Researcher: The target is an Arf-GAP domain-containing protein from Pseudo-nitzschia, and the site spans helices, strands and loops. The binder is a nanobody, numbered sequentially along its chain.

Target sequence: MMEMQCTENPATLRKVSRELEELRHQDSISRCGTHSDGMPFPRSCRKLLQSIPGNSKCVDCDNRNPDWASVTYGVLMCTVCAGRHRSYGVATSRVRSISMDSWSHSQVLTMLEGGNEQLQHFYNRHDMGKKSKFFDQRYYTKAARFYRTNMESHVAMIGRIGQWMGRAESRRVATRKIIKDKYHTRSPATSQQQHVRGVPVRC

Starting nanobody: QVQLQESGGGLVQPGGSLRLSCAASGSISSFIMLGWYRQPPGKQREWVATILSNGRIGYADSVKGRFAISRDNAKNTVYLQMNDLKPEDTAVYYCNAGKSDDSSWGQGTQVTVSS

Modelled complex:
């Protein structure tokens, strides 16, 4: 049975959307003002976060009720695994406490667009699951770099579109973007056009 | 940016004890995560122990029951009490402290456990 994957009812999404917009507004004020306090992880966002598939257990060790996050991968972790992620360095994984840190709009959105099961499935597809001899090195790989780069790009795109309409809509938007980009990059195939326009662009 | 300096390392026989200290150049009272890490010879840096601002503590399985992390906010210092030391505890020990994703590392102190 798919656990909680489709729990995004309209009332919950409205509350989450309002909280996300308040974060966006507060981020704007904080960058310009003397406000020293950031915003806590919003309450409705936190409830939705806990219902995302895989998020009831630490992404790395399966300990229950994870309360730390990697905002790099959009995943939840226990305290022990958060300590390990700290040892990887901030270029590889950035950790935050759900309960003790302040949170920005993009950080909360990353958590809502990620999920423990999503990362675990990705690693399984790349032969870096818990039974693999490469498991201990999984965050130091080209695959992990691809995942975090892709996550950052995805969140930036979704954050620009306006009101967040849930994970399912985000996936539909991403799919439409991929199709649109393919049509824009489909040309009659003269490499001359790229040379004439200077720095090559690969889309 | 807070600077960290570890001390208390040295040569000790198996079964012995050492107490590591990590002195911060400024206040640690607002830090969320403070911890000890170690890099054994020829290996990657690994996590040892963490103390959180809310008082929660975590240890790597290899050191549970033998090591104890503590903090003294008045002295801006983090400690690692290491008991029943084993040759596999030989490493350069590093302190890391700060707010969650904005933290500093010390330069390390060598611990050698050898008979």
């Amino acid at each position: 049975m798919m656990e909680m994957q489709c729990t995004e009812n309209p009332a919950t999404l409205r509350k989450v959307s309002r909280e996300l917009e308040e974060l966006r507004h507060q981020d704007s004020i904080s960058r310009c003002g003397t406000h020293s306090d950031g915003m806590p992880f919003p309450r409705s966002c936190r409830k939705l976060l806990q219902s995302i598939p895989g998020n009831s257990k630490c992404v790395d060790c399966d300990n229950r009720n994870p309360d730390w996050a990697s905002v790099t991968y959009g995943v939840l972790m226990c305290t022990v695994c958060a300590g390990r992620h700290r040892s990887y360095g901030v270029a590889t994984s950035r950790v935050r406490s759900i309960s003790m840190d302040s949170w920005s709009h993009s950080q909360v959105l990353t958590m809502l667009e990620g999920g423990n099961e999503q990362l675990q499935h990705f690693y399984n597809r790349h032969d870096m699951g818990k039974k693999s001899k490469f498991f201990d090195q999984r965050y130091y790989t080209k695959a992990a770099r691809f995942y975090r780069t892709n996550m950052e790009s995805h969140v930036a795109m979704i954050g620009r579109i306006g009101q967040w309409m849930g994970r399912a809509e985000s996936r539909r938007v991403a799919t439409r973007k991929i199709i649109k980009d393919k049509y824009h990059t489909r040309s009659p195939a003269t490499s001359q056009q790229q040379h004439v326009r200077g720095v090559p662009v690969r889309c | 940016q807070v600077q960290l300096q570890e001390s208390g390392g040295g040569l000790v026989q198996p079964g012995g004890s050492l107490r590591l200290s990590c002195a911060a150049s400024g206040s640690i009272s607002s830090f969320i995560m403070l911890g000890w890490y170690r890099q054994p010879p020829g290996k990657q840096r690994e996590w040892v122990a963490t103390i959180l601002s809310n008082g929660r503590i975590g240890y790597a399985d290899s050191v549970k029951g033998r090591f104890a992390i503590s903090r003294d906010n008045a002295k801006n210092t983090v400690y690692l009490q290491m008991n029943d030391l084993k040759p596999e505890d030989t490493a350069v020990y590093y302190c890391n402290a700060g707010k969650s994703d904005d933290s500093s590392w010390g330069q390390g102190t060598q611990v050698t456990v050898s008979s």

How do they meet?

Modeller: The structures and binding effects are predictions, not measurements, and may be mistaken. Binder I32 and M33 in CDR1 and L52 in CDR2 gather around target W68. The binder's framework residues Y37 and W47 lie along the target helix running through V80 to S87, while CDR3 reaches target R86, R96 and D101.

Researcher: What does S53T/S100Y do?

Modeller: It is predicted to diminish binding. Binder S100, in CDR3, hydrogen-bonds to target D101 and, through its backbone, to target R86. Tyrosine rests against target R96 and D101 but makes neither bond, which may explain the loss. Binder position 53, in CDR2, only grazes target M100 either way.

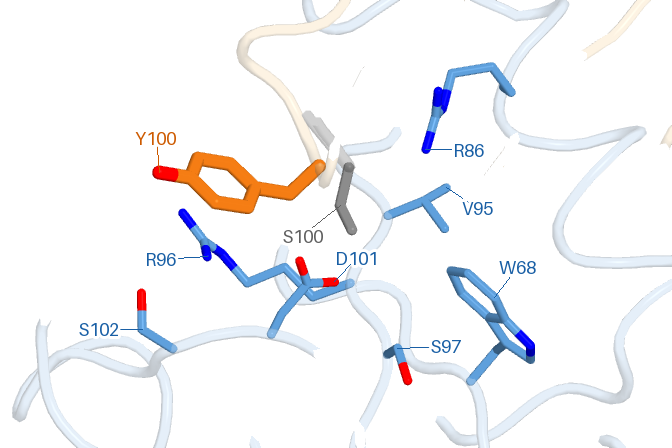
S100Y near target R86, R96 and D101, with the old side chain gray, the new one orange and target residues blue. The close-ups each come from a single predicted structure, whose polar contacts are dashed; the text counts only contacts that most of the models share.

Researcher: And R56K/S100G?

Modeller: This variant is expected to enhance affinity and becomes the best design so far. In CDR2, lysine gives up arginine's salt bridge to target D67 and lies against target T79. Binder G100 hydrogen-bonds through its backbone to target D101. Glycine's flexibility and lack of a side chain may help the loop settle, though either mutation could be responsible.

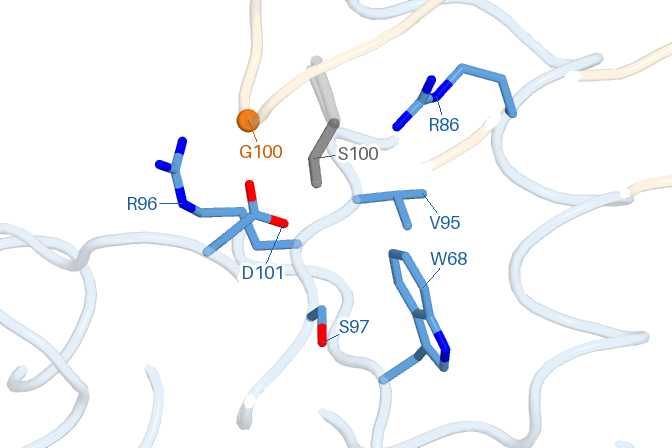
S100G beside target R86, R96 and D101.

Researcher: Building on that, what about G98A/G100S?

Modeller: Predicted binding is sharply diminished. In CDR3, A98 presses on target R86, and S100 hydrogen-bonds to target R86, R96 and D101. Meanwhile, binder K56 loses its packing on target T79, and binder N96 on target R86. With so much gained, the contacts do not readily explain the size of the drop.

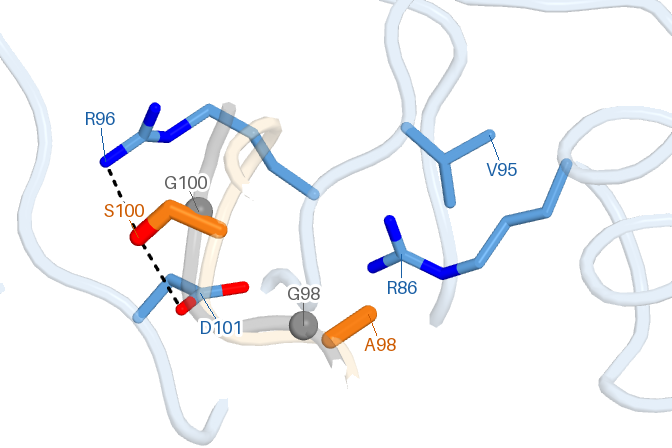
G98A/G100S with target R86, R96 and D101.

Researcher: How does L52S/G98V/G100D fare?

Modeller: It is expected to reduce affinity greatly, and no reliable bound arrangement emerges. Binder L52 had covered target W68 and T79, a job for which small, polar serine seems poorly suited. Replacing both CDR3 glycines could also strain the loop.

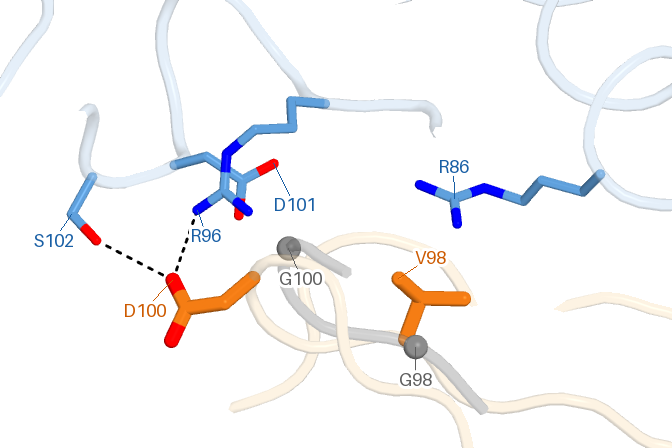
G98V/G100D near target R86, R96 and D101.

Researcher: What happens with M33Y/S53D?

Modeller: The pair is predicted to diminish binding severely. Binder M33 fits among target W68, A82, G83 and R86, whereas tyrosine keeps only R86, and the nanobody shifts position. A rigid ring may not follow this surface as flexible methionine does. Binder D53, like the serine, just brushes target M100, though its charge could matter too.

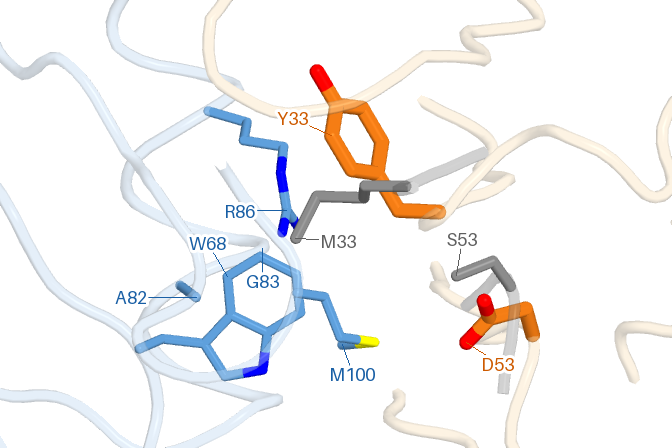
M33Y/S53D with target W68, A82, G83, R86 and M100.

Researcher: And G98Q/G100Q?

Modeller: Expected affinity is much reduced, and the nanobody cannot be placed with confidence. The glycines had sat by target R86 and D101, the second bonding through its backbone. Long glutamine side chains may crowd that approach or change the loop's shape.

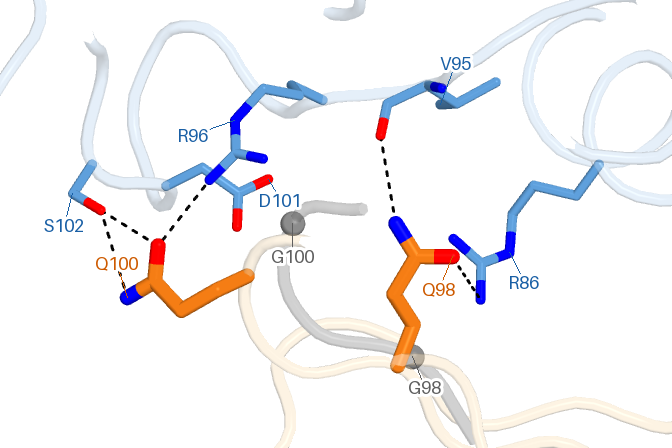
G98Q/G100Q beside target R86, R96 and D101.

Researcher: What about M33K/S53D/G100S?

Modeller: Together they are predicted to diminish binding greatly. The complex is too uncertain to assign new contacts. Lysine puts a charge where methionine touched target W68 and the positive R86, a plausible mismatch, but the other mutations have each appeared in poor variants too.

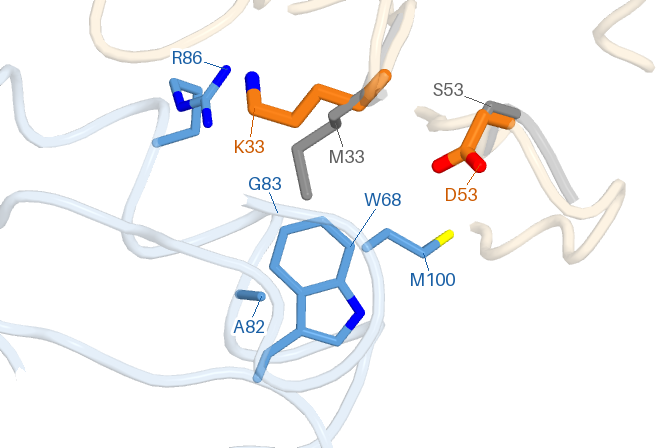
M33K/S53D overlaid on the earlier design's pose, near target W68, R86 and M100.

Researcher: What comes of M33F/D101W?

Modeller: It is expected to reduce affinity. Like tyrosine, phenylalanine at binder position 33 retains only target R86. In CDR3, the binder's own D101 had formed a salt bridge with target R96. Tryptophan spreads over target V71, V90, R94 and R96, but the broader contact apparently cannot repay the lost charge pair and methionine packing.

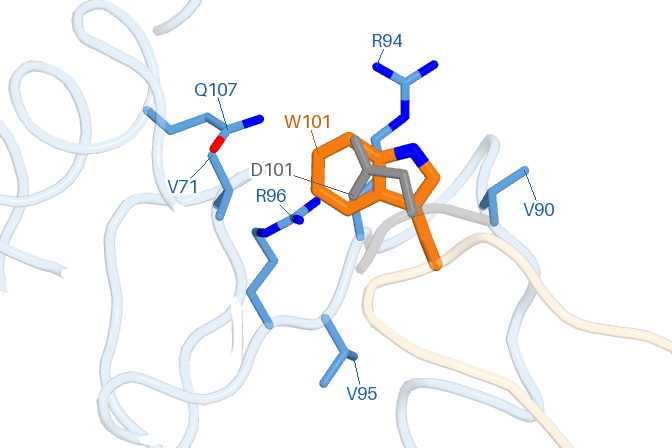
Binder D101W among target V71, V90, R94 and R96.

Researcher: And I32L/G100E?

Modeller: This variant is predicted to diminish binding steeply, leaving no dependable picture of the complex. Binder I32 had touched target W68, M100 and D101. Leucine may fit there differently, and glutamate could be repelled by target D101, the partner of the glycine's backbone.

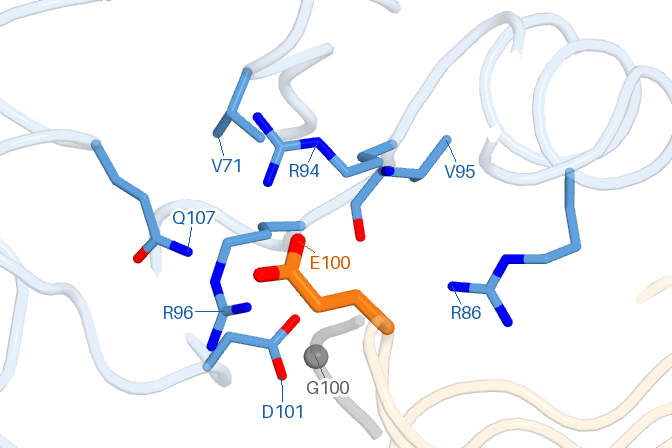
G100E superimposed on the earlier design's pose, with target R86, R96 and D101.

Researcher: How about L52V/G98E?

Modeller: Affinity is expected to be reduced. Binder E98 gains a salt bridge with target R86, but the shorter V52 trades target T79 for M100 while keeping W68. Binder M33 also leaves target A82 and G83, and binder N96 stops packing on R86. The disturbed packing may outweigh the new charge pair.

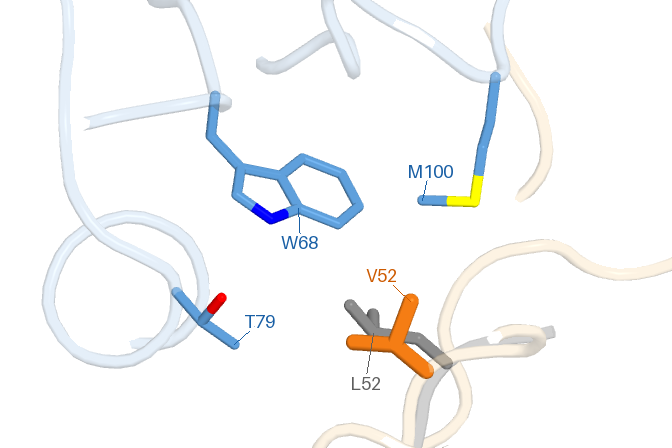
L52V beside target W68, T79 and M100.

Researcher: What does I32L/G100N do?

Modeller: It is predicted to diminish binding markedly. Binder L32 loses target W68, while N100 hydrogen-bonds to target R96, D101 and S102. Binder N54 and N96 loosen from target M100 and R86, respectively. Extra bonds at position 100 again accompany a poorer variant, suggesting that glycine's shape matters more, although leucine may share the blame.

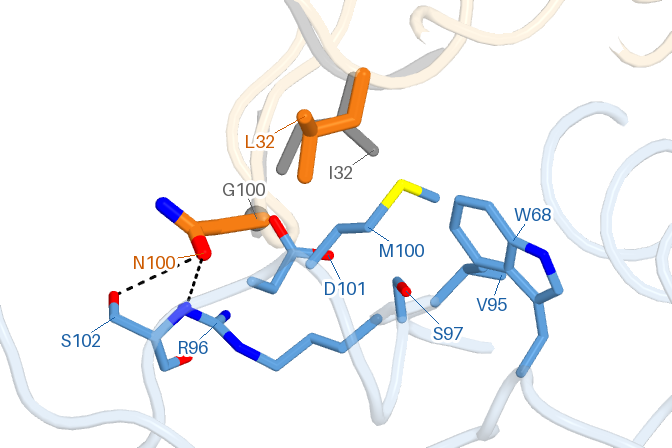
I32L/G100N with target W68, R96, M100, D101 and S102.

Researcher: And F31Y/I32T?

Modeller: Predicted binding is essentially unchanged, so the pair is not kept. Binder position 31, in CDR1, makes no lasting target contact with either ring. Threonine loses target W68 but stays against M100 and D101, adding a hydrogen bond to the latter that may compensate.

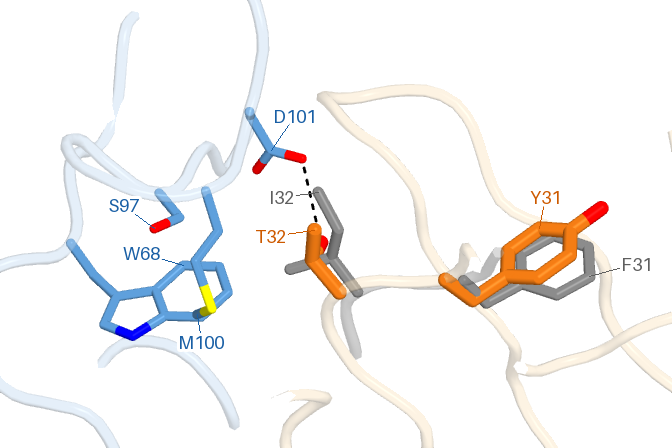
F31Y/I32T shown with target W68, M100 and D101.

Researcher: What about F31Y/G98A/S103E?

Modeller: This is predicted to boost binding, and all three mutations carry forward. In CDR3, S103 hardly reached target R86, whereas glutamate forms a salt bridge with it, and A98 rests against the same arginine. Binder Y31 still has no steady partner, and binder M33, N96 and D101 lose some packing. Closer engagement of R86 is a likely reason for the gain, though no mutation is isolated. Alanine's acceptance here also points to G100S as the trouble in G98A/G100S.

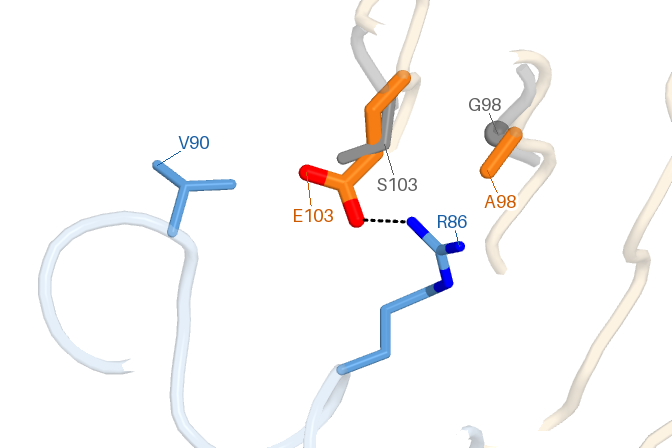
G98A/S103E with target R86 and V90.

Researcher: How does S30R/I32T compare with that design?

Modeller: It is expected to leave affinity about the same, and the best design so far stands. Neither serine nor arginine at CDR1 position 30 holds on to the target. Binder T32 again exchanges contact with target W68 for a hydrogen bond to target D101, seemingly an even trade, while binder M33 regains target G83.

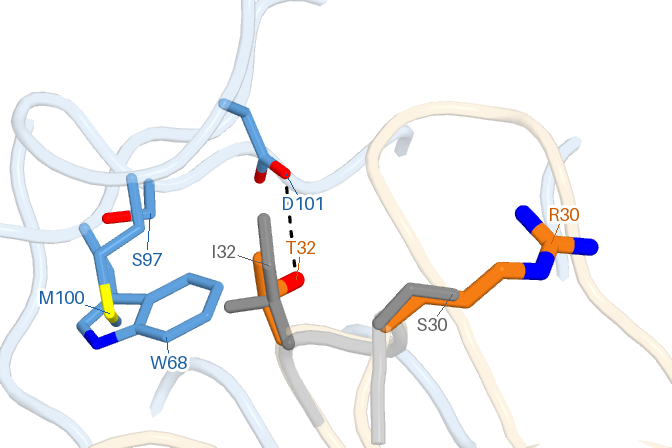
S30R/I32T shown with target W68, M100 and D101.

Researcher: And N54I/G58A?

Modeller: These CDR2 mutations are expected to enhance affinity, and both are kept. Isoleucine only skims target M100, as asparagine did. Alanine lightly touches target T79 and V80, where glycine had no stable contact, and binder framework residue R45 now leans on target S87. These small changes do not clearly explain the gain.

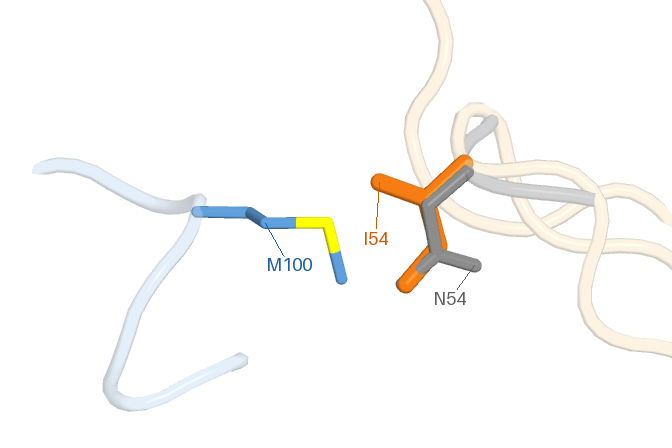
N54I near target M100.

Researcher: Which design is best overall?

Modeller: That last variant, which carries F31Y/N54I/R56K/G58A/G98A/S100G/S103E. Relative to the start, the combination is predicted to boost binding greatly, with a confidently modelled interface.

Final nanobody: QVQLQESGGGLVQPGGSLRLSCAASGSISSYIMLGWYRQPPGKQREWVATILSIGKIAYADSVKGRFAISRDNAKNTVYLQMNDLKPEDTAVYYCNAAKGDDESWGQGTQVTVSS

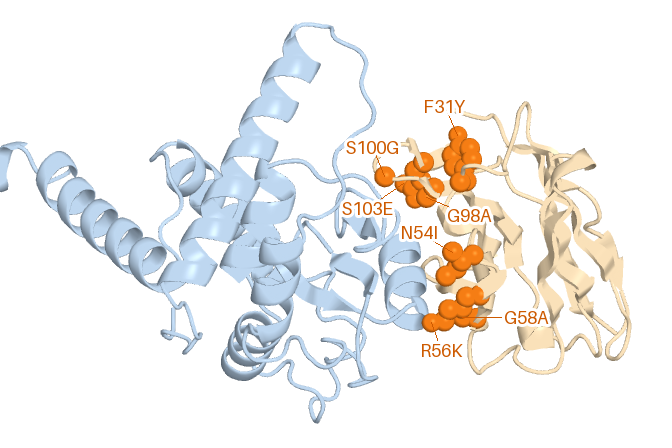
The final complex, with the target pale blue, the binder pale orange and side chains that differ from the start as orange spheres.

Researcher: What does this target want from a binder?

Modeller: The predictions favor nonaromatic, hydrophobic side chains around target W68, supplied by binder I32, M33 and L52, with threonine tolerated at 32. Binder Y37, R45 and W47 cover the target helix, though they were never varied, and K56 hydrogen-bonds to target T79. In CDR3, the favored pattern pairs acids with the target's arginines, binder D101 with R96 and E103 with R86. It also keeps residues small where the loop comes close, with alanine at 98 and glycine at 100.

The predictions argue against rings or a charge at binder position 33, shorter side chains at 52, larger ones at 98, losing the acid at 101 and, most consistently, replacing G100. Because mutations always came in groups, these preferences are inferences. Added contacts alone are a poor guide, and the predictions tend to favor them when the hydrophobic cluster and the close CDR3 fit are largely preserved.